The target was a DUF4287 domain-containing protein, or possibly one domain of it: MGLSPKEMETAIINNLPAKTGKSINEWFNVLLKENLASNKEMKACLKEKHQVGHFQAQTIVKMYLEQ

The starting binder was a 126-residue nanobody: EVQLVESGGGLVQPGGSLRLSCAASGRTDSLSAMAWFRQAPGQEREFVAGIKWFGGRTLYADSVRGRFTNSRDNSKNTLYLQMNSLRAEDTAVYYCAADYRVPLSELYRPSAYNYWGQGTLVTVSS

The predicted pose of the binder on its target:
């Protein structure tokens, strides 16, 4: 059976240290320091400046804005 | 995966105080939120207090606001619930819960949490 959306997000979250070198809470601190104004800018920062993959960046920014 | 162990429950008279602890171990660095719930006999599990892992924002049920305080130590692996001015209606088993994906709007919902401790009993009785 396939994973639910929440299960897929949880898997992405838990794999971030292995895939990117930082936990999701560490990525939140990176975004806090960048102080960017928009969803698009935050995703671009993660993808372009930090080489984070598309789904990882999407999940990080979504959850950051939900804090 | 995170594992949770509650402690600090006991018998206390009305007006007394207790401090509950929830020790988190395992994968804790990616947690989204932790929360306290309680369940009295014959009742549904009730939200007490919750805290977002990043930033530390804390929400309280109206019934405990001003009497209970959530806090965590600098290690971020232990959540405390300081319970003051205890009343008979606070009698319950208190559960610690956590998950990796809990939006702020869902902090109060038991269904948002997949990881639970075994509970610690608080009895408030004269």
């Amino acid at each position: 059976m396939g994973l639910s959306p929440k299960e897929m997000e949880t898997a992405i979250i838990n794999n971030l240290p292995a895939k990117t070198g930082k936990s999701i809470n560490e990525w939140f601190n990176v975004l806090l320091k960048e102080n960017l104004a928009s969803n698009k800018e935050m995703k671009a920062c993660l993808k372009e400046k930090h080489q984070v993959g598309h789904f990882q960046a999407q999940t990080i920014v979504k959850m950051y804005l939900e804090q | 995966e995170v594992q949770l162990v509650e402690s600090g429950g006991g018998l206390v008279q009305p007006g007394g105080s207790l401090r509950l602890s929830c020790a988190a171990s395992g994968r804790t660095d990616s947690l989204s939120a932790m929360a306290w719930f309680r369940q009295a006999p014959g009742q549904e599990r009730e939200f007490v207090a919750g805290i977002k892992w990043f930033g530390g924002r804390t929400l309280y049920a109206d019934s405990v606001r001003g009497r209970f305080t959530n806090s965590r130590d600098n290690s971020k692996n232990t959540l405390y619930l300081q319970m003051n001015s205890l009343r008979a209606e606070d009698t319950a088993v208190y559960y610690c819960a956590a998950d990796y994906r809990v939006p702020l709007s869902e902090l109060y919902r038991p269904s948002a949490y997949n990881y639970w401790g075994q509970g610690t009993l608080v009895t408030v009785s004269s």

The site was mostly helical. Target Lys6, Glu9, Thr10, Ile13, Met63 and Glu66 faced the binder's CDR3 loop, target Ser23 and Asn25 met CDR1, and target Asn14 touched both loops. A largely hydrophobic patch of target Phe28, Asn29, Leu32 and Tyr64 received CDR2. Numbering is sequential along each chain and follows no antibody scheme. All structures and binding outcomes here were predicted by computation, and none was measured. Each design was compared with the best so far, called the reference.

The first design made the binder changes p.Leu31Arg/p.Ser111Asn. The backbone of Leu31 in CDR1 had hydrogen-bonded to target Asn25, while Ser111 in CDR3 had only grazed target Lys6. Predicted affinity was far lower, and no reliable bound pose emerged. A charged side chain may have fitted poorly in place of leucine, but the two changes could not be judged separately.

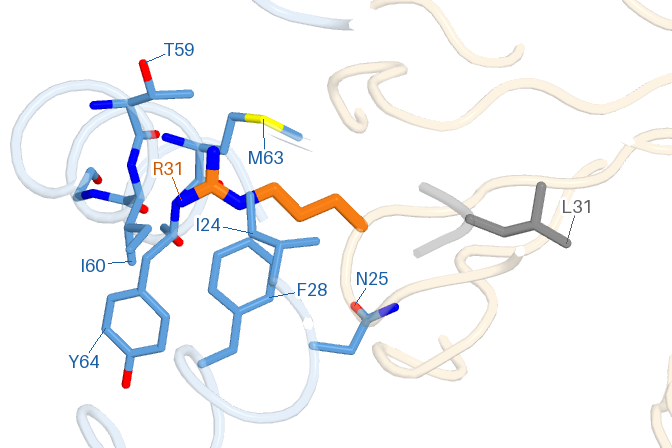
The p.Leu31Arg change, laid onto the earlier pose near target Ile24, Asn25, Phe28 and Met63, with the old side chain gray, the new one orange and target residues blue. These views use one predicted model apiece and draw its polar contacts as dashes; the text goes by what most predictions agree on, which may be fewer bonds.

In p.Arg27Ser, the CDR1 arginine being replaced had rested against target Asn14 and hydrogen-bonded to its backbone. Predicted binding was essentially unchanged, and the starting design remained the reference. Ser27 made no lasting contact, and packing was also lost between binder Asp29 and target Ser23 and between binder Arg101 and target Lys6. These contacts apparently contributed little.

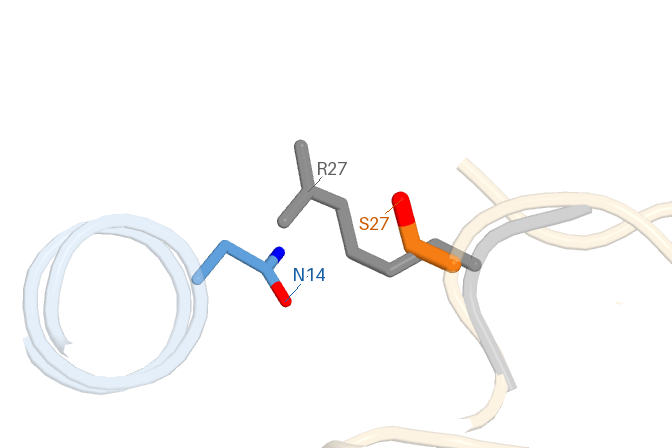
The p.Arg27Ser change beside target Asn14.

Next came p.Ser32Leu/p.Phe54Thr. Ser32 in CDR1 had brushed target Met63, and Phe54 in CDR2 had lain across target Phe28, Asn29, Leu32 and Tyr64. The pair was predicted to impair binding severely. The binder could not be placed with confidence. A small, polar threonine would probably cover the hydrophobic patch poorly, although the added bulk at position 32 may also have mattered.

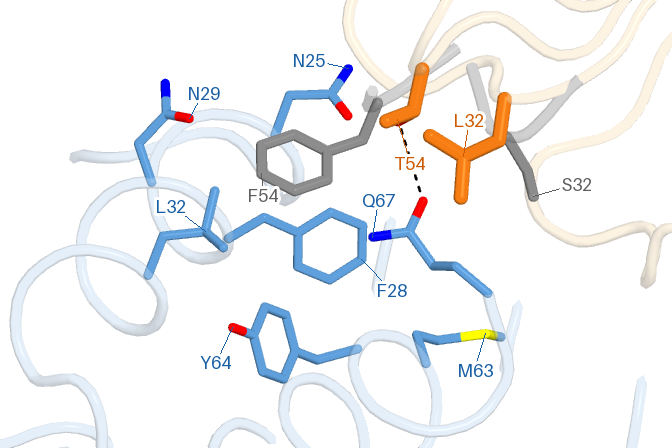
The p.Ser32Leu/p.Phe54Thr changes with target Phe28, Asn29, Leu32, Met63 and Tyr64.

The change p.Ser30Ala removed a hydroxyl from a CDR1 residue in light contact with target Ile13, Asn14, Ser23, Ile24 and Asn25. This design was predicted to bind worse. Ala30 stayed near all of these except Ser23, and binder Arg101 no longer packed against target Lys6. That packing had been lost harmlessly with p.Arg27Ser, so the missing hydroxyl, which may have suited the polar surroundings or steadied the loop, was the likelier cause.

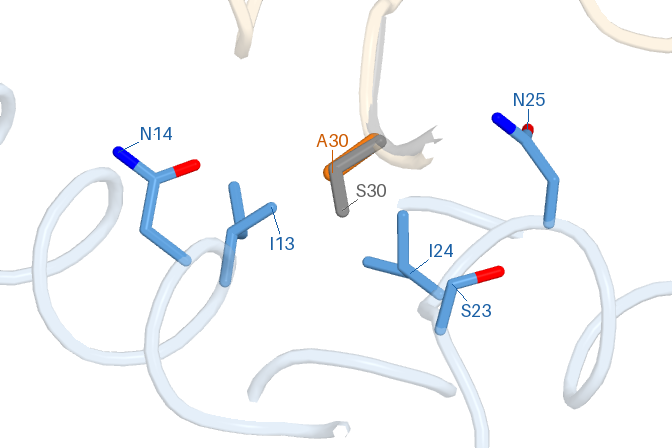
The p.Ser30Ala change among target Ile13, Asn14, Ser23, Ile24 and Asn25.

Neighbouring CDR2 residues were altered in p.Lys52Asn/p.Trp53Tyr. Lys52 had just reached target Gln67, and Trp53 had skimmed target Asn25. Predicted affinity fell steeply, and the model gave no dependable pose. Such faint contacts did not explain the loss, which may have reflected a change in loop shape.

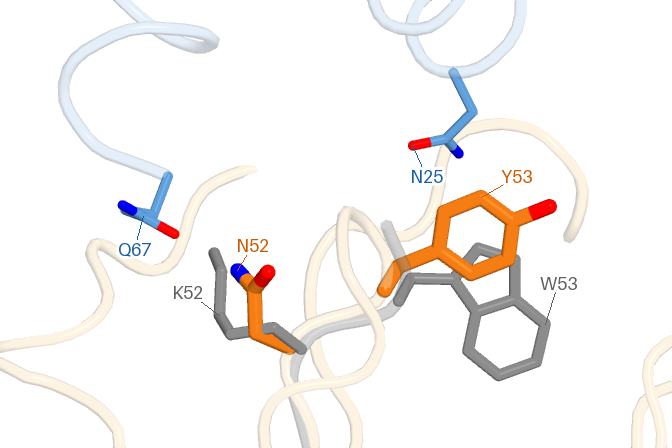
The p.Lys52Asn/p.Trp53Tyr changes near target Asn25 and Gln67.

The design p.Arg27Asn/p.Leu104Trp replaced the arginine lying against target Asn14 and a CDR3 leucine at the fringe of target Glu66 and Gln67. It was predicted to improve binding and became the reference, carrying both changes forward. Asn27 hydrogen-bonded to target Asn14, while Trp104 only grazed target Glu66. The packing of binder Asp29 and Arg101 that had disappeared with p.Arg27Ser was lost here too. An amide can both donate and accept hydrogen bonds, making Asn27 a plausible partner for the target's asparagine, but neither change was tested alone.

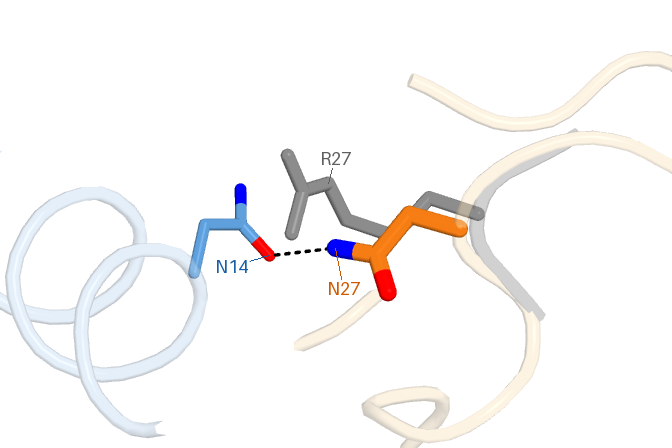
The p.Arg27Asn change beside target Asn14.

With p.Arg57Val, a short, branched residue replaced a CDR2 arginine that had scarcely met target Gln67. The change was expected to hurt greatly. Val57 had no stable target contact, although binder Lys52 gained a hydrogen bond to target Gln67. The contacts did not account for this result.

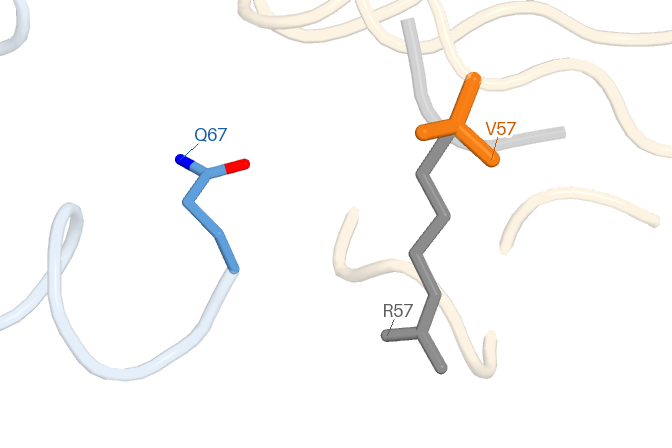
The p.Arg57Val change near target Gln67.

In CDR1, p.Ser30Phe/p.Leu31Ser altered the serine lying near target Ile13, Asn14 and Ser23 to Asn25, along with the leucine whose backbone bonded to target Asn25. The design was predicted to bind far worse and had no convincing placement. Phenylalanine may have crowded the site, or serine may have removed support that leucine gave the loop.

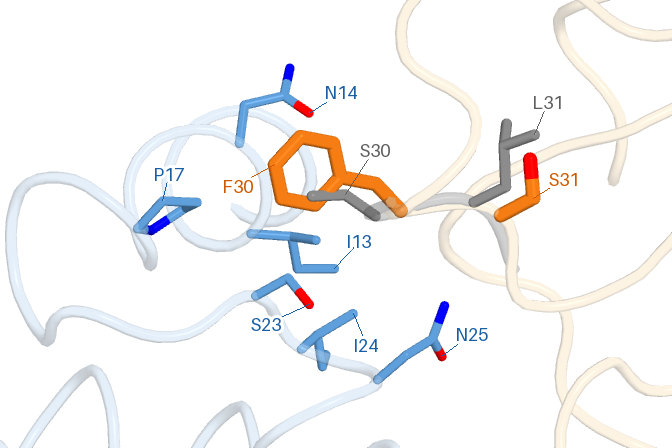
The p.Ser30Phe/p.Leu31Ser changes with target Ile13, Asn14, Pro17 and Ser23 to Asn25.

The pair p.Asn27Trp/p.Lys52Gln replaced the asparagine bonded to target Asn14 and the lysine at the edge of target Gln67. Predicted affinity was much lower than for the reference, and the pose was too uncertain to assign contacts. A bulky ring in CDR1, the loss of lysine in CDR2, or both could have been responsible.

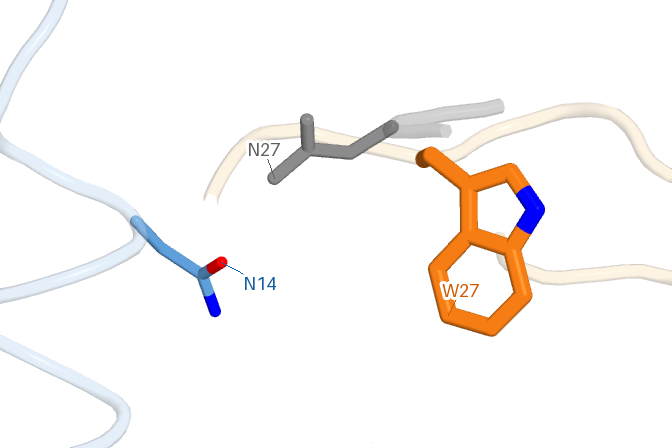
The p.Asn27Trp change, laid onto the earlier pose beside target Asn14.

In CDR3, p.Tyr100Gln exchanged an aromatic residue that had packed against target Thr10 for a flexible amide. This was predicted to impair binding markedly. Yet Gln100 lay against target Thr10, Ile13 and Asn14 and hydrogen-bonded to Asn14, so the contacts alone gave no explanation. The rigid ring may have covered the helix or braced CDR3 in a way that glutamine could not, despite its additional partners.

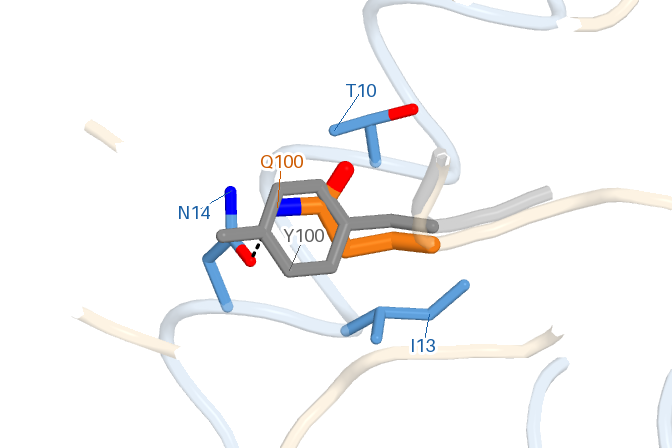
The p.Tyr100Gln change against target Thr10, Ile13 and Asn14.

The design p.Leu31Tyr/p.Asp99Gln involved the backbone bond from Leu31 to target Asn25 and a salt bridge from Asp99 in CDR3 to target Lys6. Together the changes were expected to hurt badly. No trustworthy pose was found. Neutral glutamine could not have kept the salt bridge, but the larger ring at position 31 was an equally possible cause.

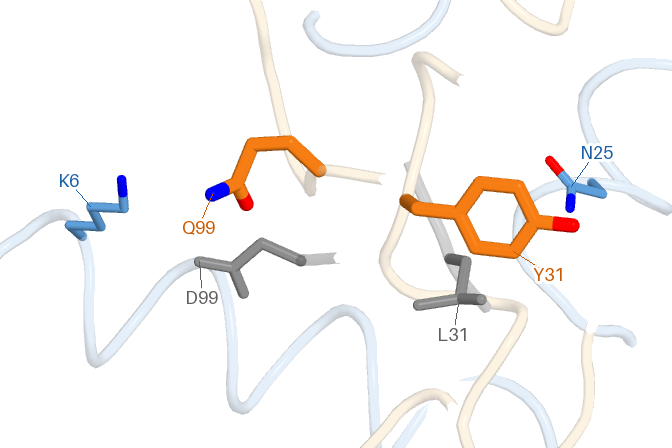
The p.Leu31Tyr/p.Asp99Gln changes with target Lys6 and Asn25.

On its own, p.Leu31Ile swapped the leucine bonded through its backbone to target Asn25 for an isomer. Predicted affinity was lower. Ile31 kept the hydrogen bond, which suggested that side-chain shape mattered too. Isoleucine branches closer to the backbone and may have sat less comfortably in the loop.

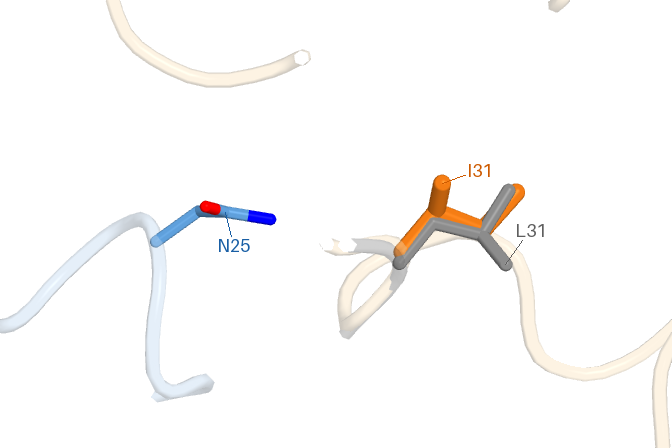
The p.Leu31Ile change beside target Asn25.

Both CDR1 residues in p.Asp29Asn/p.Leu31Pro had made backbone hydrogen bonds, Asp29 to target Ser23 and Asn25, and Leu31 to target Asn25. Much worse binding was predicted, with no well-defined pose. Proline lacks a backbone amide hydrogen and restricts loop geometry, so it may have disrupted this arrangement. The lost charge at position 29 could also have contributed.

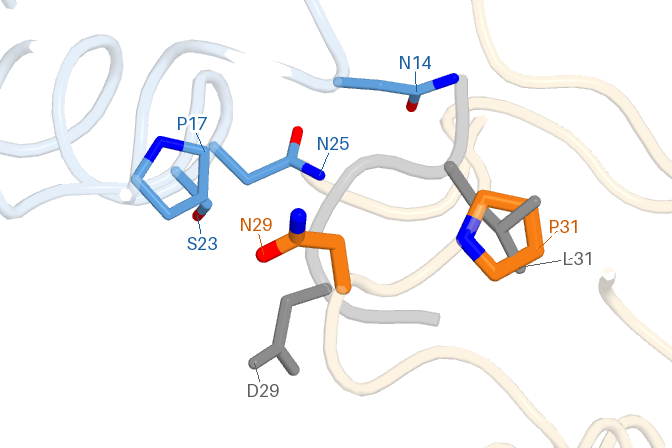
The p.Asp29Asn/p.Leu31Pro changes, laid onto the earlier pose near target Asn14, Pro17, Ser23 and Asn25.

The change p.Lys52Asn then appeared alone, at the CDR2 lysine that had lightly touched target Gln67. It was predicted to impair binding severely, and the binder again lacked a credible placement. Losing this lysine might therefore have been enough to explain both earlier pairs that replaced it. Its slight contact did not reveal why, though its charge or a role in shaping CDR2 was possible.

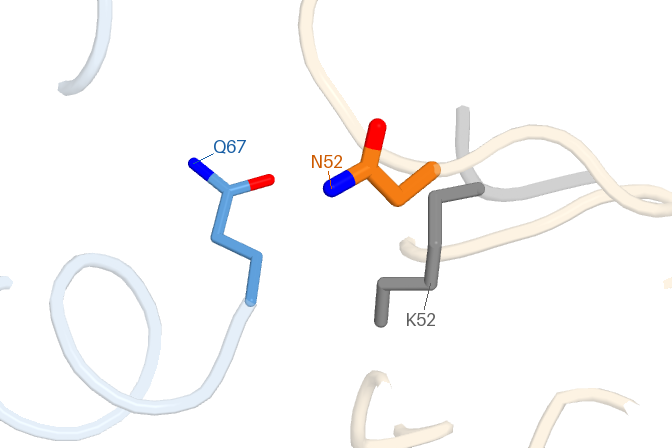
The p.Lys52Asn change near target Gln67.

In p.Arg101Ile, the original CDR3 arginine had formed salt bridges with target Glu9 and Glu66 and packed against target Met63, while lying close to the like charge of target Lys62. Predicted affinity was higher, and the change was kept in the new reference. Ile101 nestled against target Lys6, Glu9, Ile13 and Met63. A compact hydrophobic residue probably suited the nonpolar parts of these side chains, and it removed the likely repulsion from target Lys62. Salt bridges exposed to water often contribute little, which may explain why these could be spared.

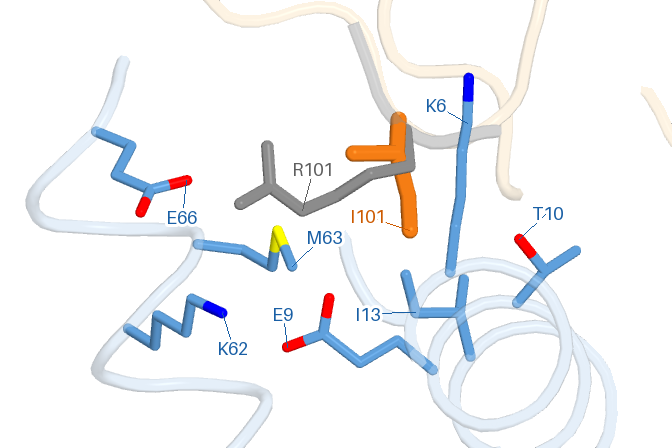
The p.Arg101Ile change among target Lys6, Glu9, Ile13, Lys62, Met63 and Glu66.

The design p.Ser30Asp/p.Phe54Met changed the CDR1 serine bordering target Ile13, Asn14 and Ser23 to Asn25, and the CDR2 ring resting on target Phe28, Asn29 and Leu32. It was predicted to bind far worse, and its pose was unresolved. A charge at position 30 may have been hard to accommodate, or flexible methionine may have been a poor substitute for the flat ring.

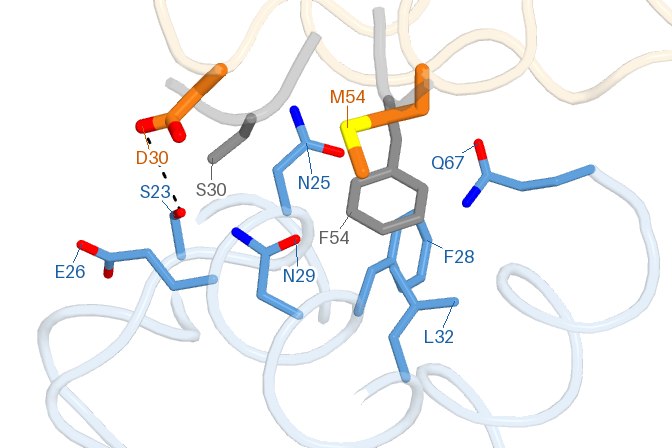
The p.Ser30Asp/p.Phe54Met changes with target Ser23, Asn25, Glu26, Phe28, Asn29 and Leu32.

The best design overall carried p.Arg27Asn/p.Arg101Ile/p.Leu104Trp. It was predicted to bind far better than the starting nanobody, with moderate confidence in the modelled interface. Its sequence was: EVQLVESGGGLVQPGGSLRLSCAASGNTDSLSAMAWFRQAPGQEREFVAGIKWFGGRTLYADSVRGRFTNSRDNSKNTLYLQMNSLRAEDTAVYYCAADYIVPWSELYRPSAYNYWGQGTLVTVSS

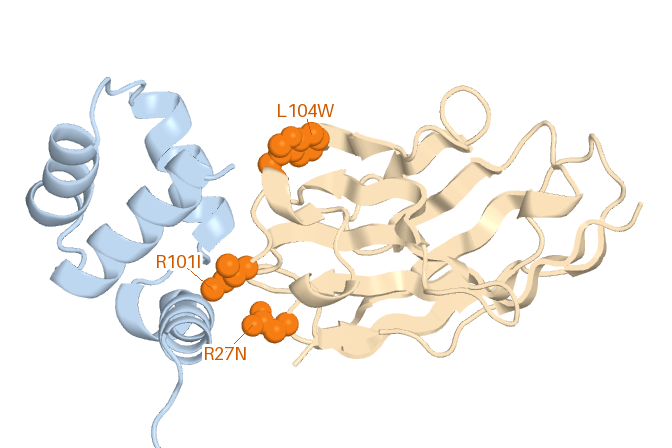
The whole final complex, with the target pale blue, the binder pale orange and the side chains that differ from the start as orange spheres.

Against this target, the predictions favored hydrophobic packing supported by polar contacts. In the binder's CDR3, that meant an aliphatic Ile101 against target Ile13 and Met63, and an aromatic Tyr100 over target Thr10 and Asn14. Binder Phe54 covered target Phe28, Asn29 and Leu32, and acidic binder Asp99 paired with target Lys6, although both were only ever changed alongside another residue. In CDR1, the backbones of Asp29 and Leu31 held target Asn25, with leucine preferred at position 31 and a small, polar serine at 30. Binder Asn27, bonded to target Asn14, was favored jointly with Trp104.

The predictions argued against keeping arginine at binder position 101 near target Lys62, giving up the aromatic rings at binder positions 100 and probably 54, or reshaping binder positions 30 and 31. They also favored keeping the long, basic Lys52 and Arg57 in CDR2, where replacements lowered predicted affinity sharply even though the original contacts had looked slight.